Reading a nanobody interface, one candidate at a time

The target is a transcription regulator, the PadR N-terminal domain-containing protein from Formimonas warabiya; PadR-family proteins help bacteria control which genes are switched on. The sequence used here may be one domain of it.

Target sequence: MKQSKCACEGAYLDKFIRPSILLELYDQELNGLQLLKHVNQGTMSRYGKLDPTGFYRMLKNMEETGYISSHWKITQKEKPVKVYSITNKGTACLKTWEHTLGQYIKDIGELLAHIIEKTK

The binder is a nanobody, a single antibody domain that touches its target mainly through three loops, CDR1, CDR2 and CDR3.

Starting binder sequence: QVQLQESGGGLVQPGGSLRLSCAASGSVPDDVVMGWYRQAPGKQREPVAISDSGGKIGYAEPVKGRFTISRDNAQNKVYLQMNSLKPEDTAVYYCWLAEEYSEDYSWGQGTQVTVSS

Backbone model:
Amino acid sequence: MKQSKCACEGAYLDKFIRPSILLELYDQELNGLQLLKHVNQGTMSRYGKLDPTGFYRMLKNMEETGYISSHWKITQKEKPVKVYSITNKGTACLKTWEHTLGQYIKDIGELLAHIIEKTK
Amino acid sequence: QVQLQESGGGLVQPGGSLRLSCAASGSVPDDVVMGWYRQAPGKQREPVAISDSGGKIGYAEPVKGRFTISRDNAQNKVYLQMNSLKPEDTAVYYCWLAEEYSEDYSWGQGTQVTVSS
């Protein structure tokens, strides 16, 4: 079943994938495929799954801005894989997300209450 | 659509050095990973060294400290400097290229490296 791209059906909720990435890397290292799988099994996946191209572009941006880092792992008979880890900046950002998400919950709850009141 | 041409292989004595070159031509994408694999007689092709578009480099354990990968992004070339060569380094060396995060690999024809007395 194709996901709708209408905002009222949740099309713009992908902005919360970045804190999910930081959370998955908080005390472990993961390669890109593992990280994509974990994020797509998380809470935000009900609103649509990330495609690999968009996900890896997001990882590239997060590394360029210093929130995560990576290195190449080369083993014998397998293709090389890039392994990701969280940085000190990423850890601080995840702590900031705790506060930001708490405030969003309050604001979204008030918006919902107003919608319910108006549409009675 | 991308063509890869290796050069620089040959016969060398143990302890010697060789420098391999690979030139990419055709429709080369902007963000590519380039590197080297090798295949010894009777064995599977194995990775040797990799260089991504962001400048990160990786080496297989048997070649660390002896081989150095470098690249010229302006000319779409990648090089492998091989020092302190050993008989077990004898193989056909293949240049390869892929867009980062792609499983579609482009391969060169290979260049023979033989390390023998």

Residues are numbered sequentially along each chain. The target site combines helix residues (Gly32, Tyr56, Lys60, Glu63), strand residues (Ser70, Trp72, Lys82, Tyr84) and loop residues (Ile74, Thr75, Lys79, Pro80). It therefore offers positive lysines, one negative glutamate, and a greasy, aromatic patch around Trp72. The structures and binding outcomes below are all calculated; none has been measured, and whether any design really binds is unknown.

Each candidate carries several substitutions on the parent sequence, the best design so far. A candidate predicted to bind better becomes the new parent; otherwise the parent stays. Try to guess each answer before reading on.

Would you keep a candidate with V33A and D52W in the first two loops and E100D and Y101N in CDR3, or drop it? Drop it; predicted binding suffers badly. In the parent, the binder's Val33 packs against target Trp72, Asp52 pairs with Lys82 and hydrogen-bonds to Trp72, Glu100 also pairs with Lys82, and Tyr101 meets Tyr56 and Tyr84. The model gives no reliable pose for the candidate, so its new contacts are unknown. One likely problem is that bulky, uncharged Trp52 cannot replace Asp52's salt bridge.

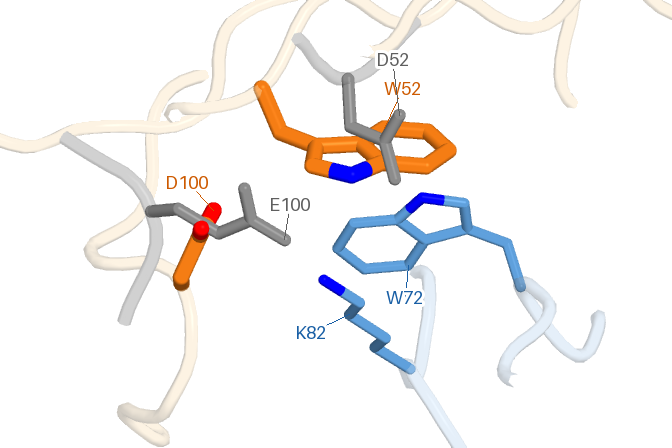
Close-up of D52W and E100D near target Trp72 and Lys82, with the old side chains in gray, the new ones in orange and the target's residues in blue. Only one of the repeated predictions is pictured each time, with dashes for its possible hydrogen bonds; the text goes by what most predictions agree on, which may be fewer bonds.

Suppose I50A and K56T in CDR2 and Y101T and E103D in CDR3 were present. Would this become a poorer binder of the target? Yes, a poorer one, by prediction. Ala50 still touches Trp72 and Pro80 but loses Ile74. Thr56 gives up Lys56's salt bridge with Glu63 and its bond to the backbone of Ser70, while Thr101 loses the hydrogen bond to Tyr84. Asp103 gains a backbone hydrogen bond to Lys79. Probably the uncharged Thr56 matters, since it cannot pair with Glu63, but the four changes are not separated.

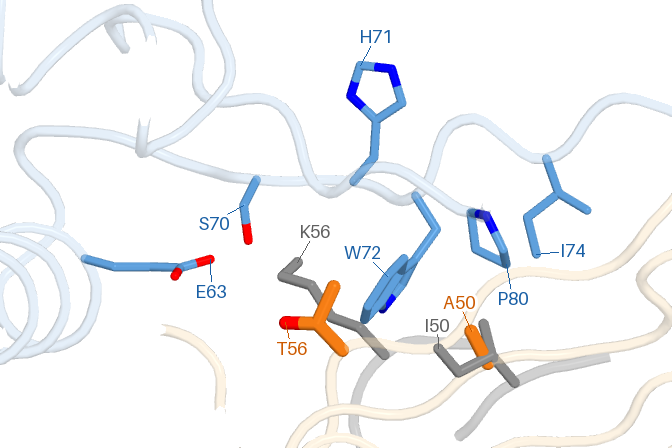
Close-up of K56T and I50A near target Glu63, Ser70, His71, Trp72, Ile74 and Pro80.

Tell me whether D31E in CDR1 with Y101F, E103Q and Y105A in CDR3 leaves the binder better or worse than the parent sequence. Neither; predicted binding looks about equal. Glu31 keeps the salt bridge with Lys60, as its matching charge would suggest. Phe101 still packs on Tyr56 and adds Gly32, but loses the hydrogen bond to Tyr84. Gln103 makes only slight contact, as Glu103 did, and Ala105 no longer reaches Lys79. The parent stays.

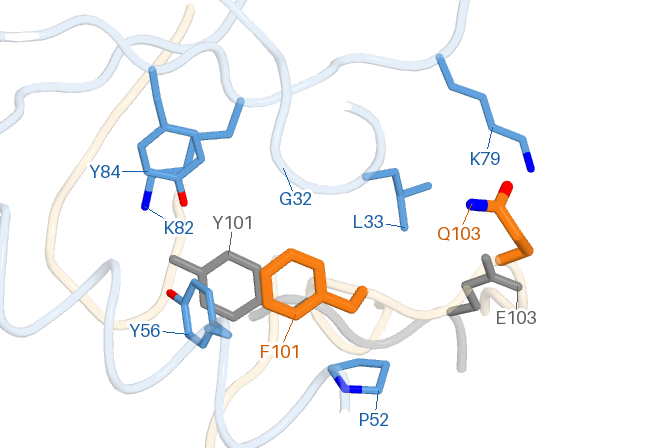
Close-up of Y101F and E103Q near target Gly32, Leu33, Pro52, Tyr56, Lys79, Lys82 and Tyr84.

How does a candidate with D52F and Y59T in CDR2 and E100G and Y105R in CDR3 fare against the parent? It fares much worse, the model predicts. Asp52 and Glu100 both pair with Lys82 in the parent, Tyr105 packs on Lys79, and Tyr59 only grazes Ile74. No dependable pose emerges to show what replaces them. A plausible reason is charge: Phe52 and Gly100 remove both negative partners of Lys82.

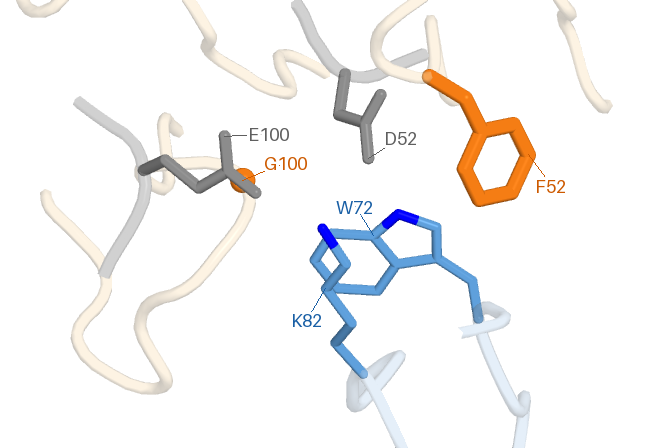
Close-up of D52F and E100G near target Trp72 and Lys82.

Would you keep a candidate with G54D and G58A in CDR2 and Y101H and Y105E in CDR3, or drop it? Keep it; predicted binding improves, and this becomes the parent sequence. Gly54 touched nothing, whereas Asp54 forms a salt bridge with Lys60. Ala58 packs on Trp72 and Ile74, which Gly58 only grazed. His101 still packs on Tyr56 but loses the bond to Tyr84, and Glu105 touches Lys79 only lightly. The new negative charge opposite Lys60 probably helps, though the gain belongs to the set.

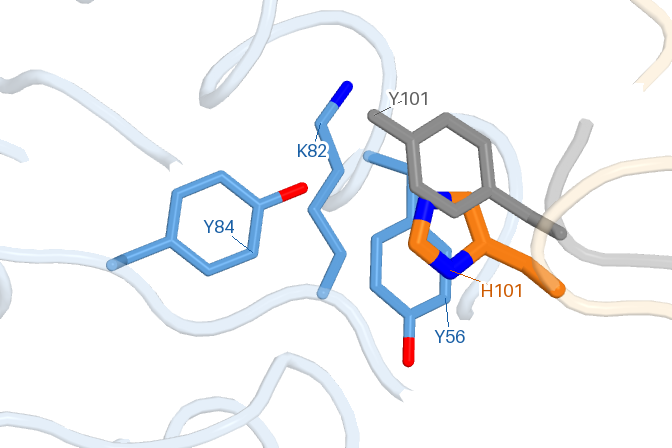
Close-up of Y101H near target Tyr56, Lys82 and Tyr84.

Suppose I50V and D52L in CDR2 and H101Y and E103P in CDR3 were present. Would the binder become a poorer one? Yes, a much poorer one, as modelled. The parent's Ile50 packs on Trp72 and Pro80, Asp52 holds Lys82 and Trp72, His101 packs on Tyr56, and Glu103 brushes Lys79. The candidate's own contacts cannot be read with confidence. Leu52 is uncharged, so losing the pairing with Lys82 is a likely contributor.

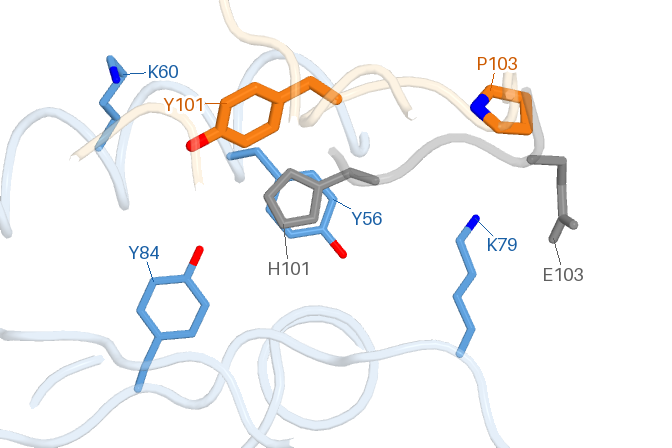
Close-up of H101Y and E103P, with the variant laid onto the earlier design's pose, near target Tyr56, Lys60, Lys79 and Tyr84.

Tell me whether D52T, D54E, E100V and E105R together leave the binder better or worse than the parent. Much worse, according to the prediction. Asp52 and Glu100 pair with Lys82, Asp54 pairs with Lys60, and Glu105 lies lightly against Lys79. The replacement pose is too uncertain to interpret. Arg105 would place positive charge beside the positive Lys79, which may add repulsion.

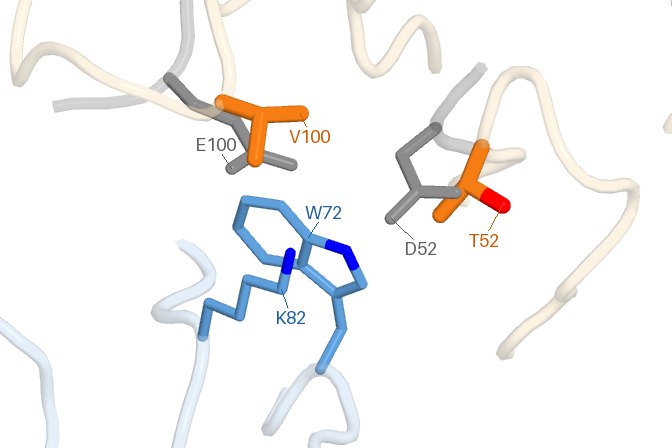
Close-up of D52T and E100V near target Trp72 and Lys82.

How does a candidate with V28I in CDR1, D54G and A58G in CDR2, and H101Y in CDR3 compare with the parent? It is predicted to fare worse. Gly54 loses the salt bridge with Lys60, and Gly58 falls back to grazing Trp72 and Ile74. Tyr101 still packs on Tyr56, Trp96 loses its contact with Pro80, and position 28 touches nothing either way. The missing charge at position 54 is a reasonable suspect, but not an isolated one.

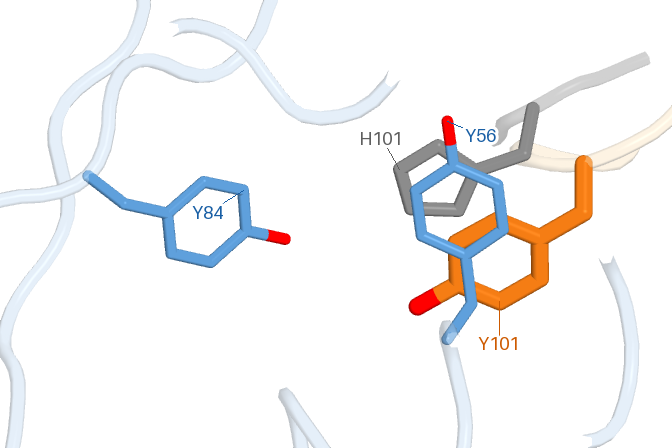
Close-up of H101Y near target Tyr56 and Tyr84.

Would you keep a candidate with four CDR2 changes, I50Y, D54Y, K56W and Y59V, or drop it? Drop it; the model expects far weaker binding. In the parent, Ile50 packs on Trp72 and Pro80, Asp54 pairs with Lys60, Lys56 pairs with Glu63 and bonds to the backbone of Ser70, and Tyr59 grazes Ile74. The candidate yields no pose worth trusting. Both salt bridges probably vanish, because Tyr54 and Trp56 are uncharged.

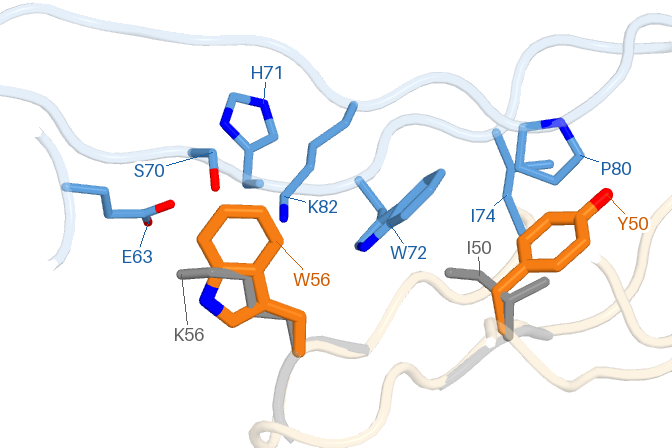
Close-up of K56W and I50Y, with the variant laid onto the earlier design's pose, near target Glu63, Ser70, His71, Trp72, Ile74, Pro80 and Lys82.

Suppose D52R, K56H and Y59Q in CDR2 and S102N in CDR3 were present. Better or poorer binder? Much poorer, by prediction. Asp52 pairs with Lys82, Lys56 with Glu63, Tyr59 barely meets Ile74, and Ser102 makes a backbone hydrogen bond to Lys79. What follows the swap is not resolved. Arg52 would set positive against positive at Lys82, a likely source of repulsion.

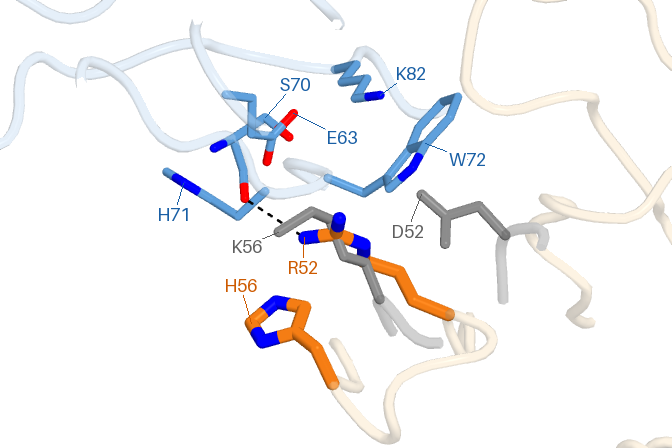
Close-up of D52R and K56H near target Glu63, Ser70, His71, Trp72 and Lys82.

Tell me whether D52E, K56L and Y59N in CDR2 with S102A in CDR3 leave the binder better or worse than the parent. Much worse, the computation suggests. The same four parent positions are disturbed, and again the new arrangement is unclear. Glu52 keeps the negative charge, so charge loss at position 52 cannot be the explanation. Leu56, however, cannot pair with Glu63, which may contribute.

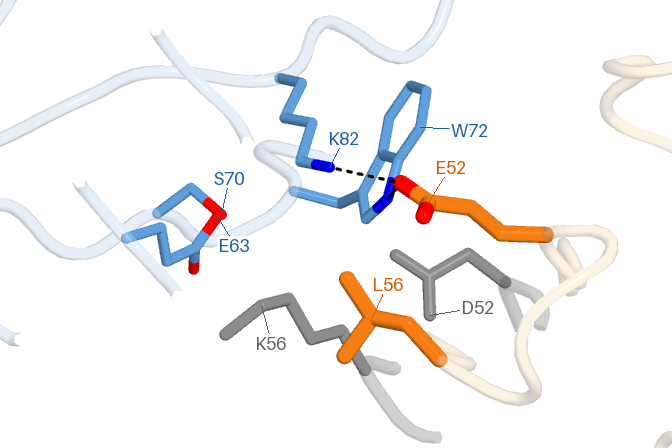
Close-up of K56L and D52E near target Glu63, Ser70, Trp72 and Lys82.

How does a candidate with V32T in CDR1 and A98R, E100D and S102G in CDR3 fare? It fares better, as predicted, and becomes the parent sequence. Arg98's side chain hydrogen-bonds to the backbone of Pro80, where Ala98 reached nothing. Asp100 keeps both the salt bridge with Lys82 and the packing on Trp72. Gly102 loses the backbone bond to Lys79, yet the unchanged His101 now also meets Lys82 and Tyr84. Position 32 touches nothing before or after. Arg98's long, polar side chain plausibly helps, but the substitutions arrive together.

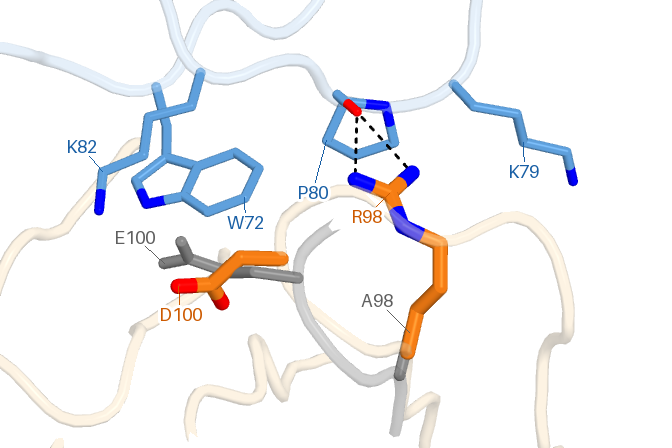
Close-up of E100D and A98R near target Trp72, Lys79, Pro80 and Lys82.

Would you keep a candidate with V33K in CDR1, A58V and Y59I in CDR2, and D100S in CDR3, or drop it? Drop it; predicted binding falls sharply. Val33 and Ala58 pack on Trp72, Tyr59 grazes Ile74, and Asp100 pairs with Lys82. The candidate's pose is not trustworthy. Ser100 is neutral, so it cannot keep that salt bridge, a probable part of the loss.

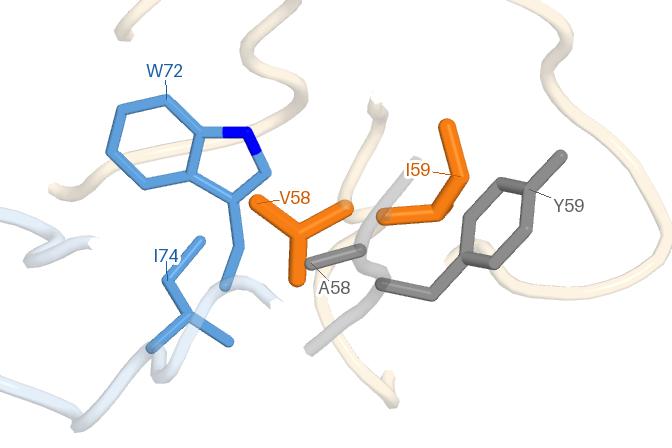
Close-up of A58V and Y59I near target Trp72 and Ile74.

Suppose D31Q in CDR1, I50T and D52E in CDR2, and H101R in CDR3 were present. Would this be a poorer binder? Yes, far poorer in the model's estimate. Asp31 pairs with Lys60, Ile50 packs on Trp72, Ile74 and Pro80, Asp52 pairs with Lys82, and His101 meets Tyr56, Lys82 and Tyr84. Nothing firm can be said about the new contacts. Gln31 lacks the charge to pair with Lys60, which may be one cost.

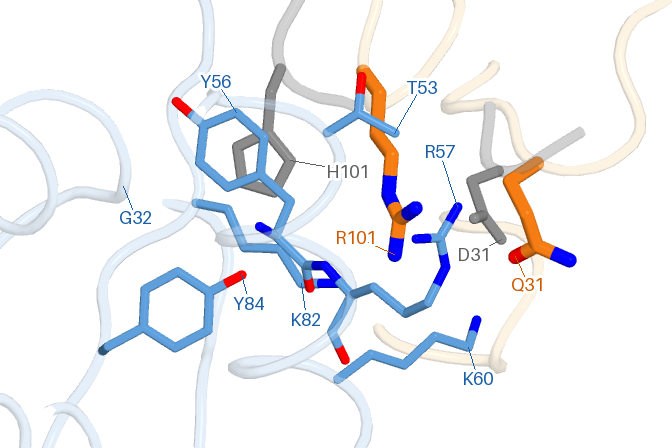
Close-up of H101R and D31Q, with the variant laid onto the earlier design's pose, near target Gly32, Thr53, Tyr56, Arg57, Lys60, Lys82 and Tyr84.

Tell me whether A58G in CDR2 with R98A, H101G and E105Y in CDR3 leaves the binder better or worse. Much worse, by prediction. This time the contacts are readable: Ala98 loses the bond to the backbone of Pro80, Gly101 loses Tyr56, Lys82 and Tyr84, and Tyr105 loses Glu105's salt bridge with Lys79. Gly58 merely grazes its neighbors. The small side chains at 98 and 101 probably leave gaps.

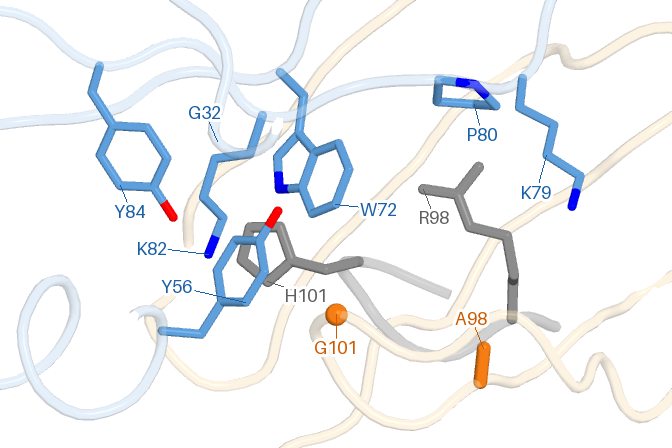
Close-up of H101G and R98A near target Gly32, Tyr56, Trp72, Lys79, Pro80, Lys82 and Tyr84.

How does a candidate with K56S, A58T and Y59L in CDR2 and H101Y in CDR3 compare? It is predicted to fare much worse. Ser56 touches nothing steadily, so the links to Glu63 and Ser70 go. Thr58 keeps Ile74 but loses Trp72, and Leu59 loses its slight touch. Tyr101 gains Lys60 and a hydrogen bond to Glu63, while the unchanged Asp54 loses Lys60. Short, neutral Ser56 cannot pair with Glu63, a likely weakness.

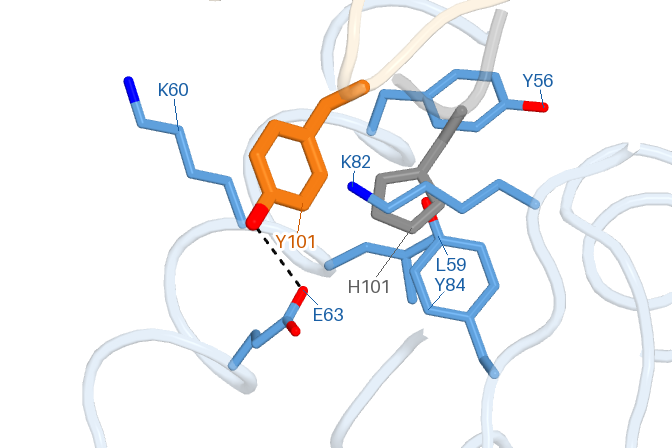
Close-up of H101Y, with the old binder laid onto the new pose, near target Tyr56, Leu59, Lys60, Glu63, Lys82 and Tyr84.

Would you keep a candidate with V33D in CDR1, D54N and Y59Q in CDR2, and W96F in CDR3, or drop it? Drop it; predicted binding suffers. Asp33 still packs on Trp72 and Gln59 still grazes Ile74, but Asn54 only brushes Lys60 and Phe96 loses Pro80. Asp52 also loses its hydrogen bond to Trp72. Neutral Asn54 cannot form the salt bridge, which probably matters.

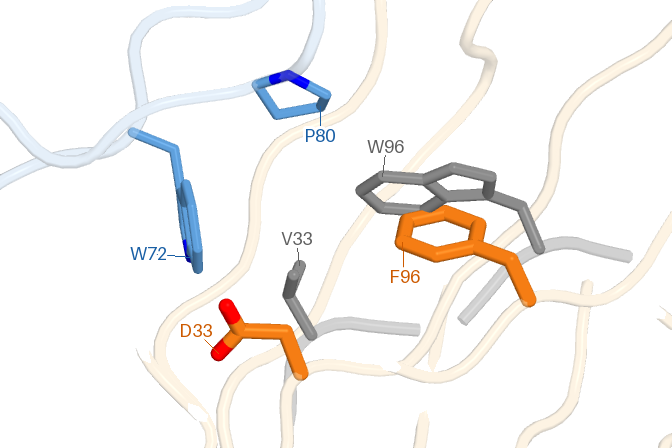
Close-up of V33D and W96F near target Trp72 and Pro80.

The best design overall is therefore the parent that gained V32T, A98R, E100D and S102G on top of G54D, G58A, Y101H and Y105E. It is predicted to bind far better than the starting binder, with moderate confidence in its modelled interface.

Final binder sequence: QVQLQESGGGLVQPGGSLRLSCAASGSVPDDTVMGWYRQAPGKQREPVAISDSDGKIAYAEPVKGRFTISRDNAQNKVYLQMNSLKPEDTAVYYCWLREDHGEDESWGQGTQVTVSS

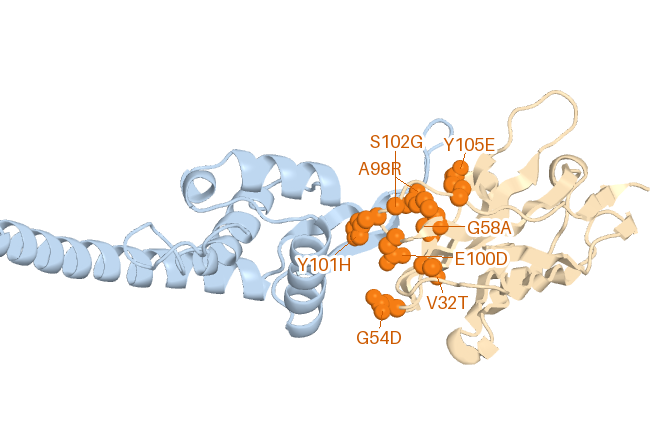
The whole final complex, with the target in pale blue, the binder in pale orange, and the side chains that differ from the start as orange spheres.

What does this target want from a binder? Above all, the predictions favor negative side chains facing its lysines. Asp52 stands out: every candidate that replaces it does much worse, even with Glu, so charge alone seems insufficient, although other changes always came along. At position 100, Asp or Glu can serve Lys82; neutral replacements appear only in losing sets. Asp54 suits Lys60, and Asp31 can become Glu with little predicted change. At 105, Glu fits beside Lys79, Ala is tolerated in one set, and Arg is best avoided.

Position 56 wants the reverse, a positive Lys for Glu63. Around Trp72, Ile74 and Pro80, the predictions favor greasy Ile50 and Val33, small Ala58, and Trp96, with Arg98 reaching the backbone of Pro80. His101 works well in the final design, while Gly, Arg, Asn and Thr there appear only in losing sets. Tyr59 is worth keeping too, though its slight contact does not explain why. Since substitutions came in groups, treat all of these as leanings to test, not rules.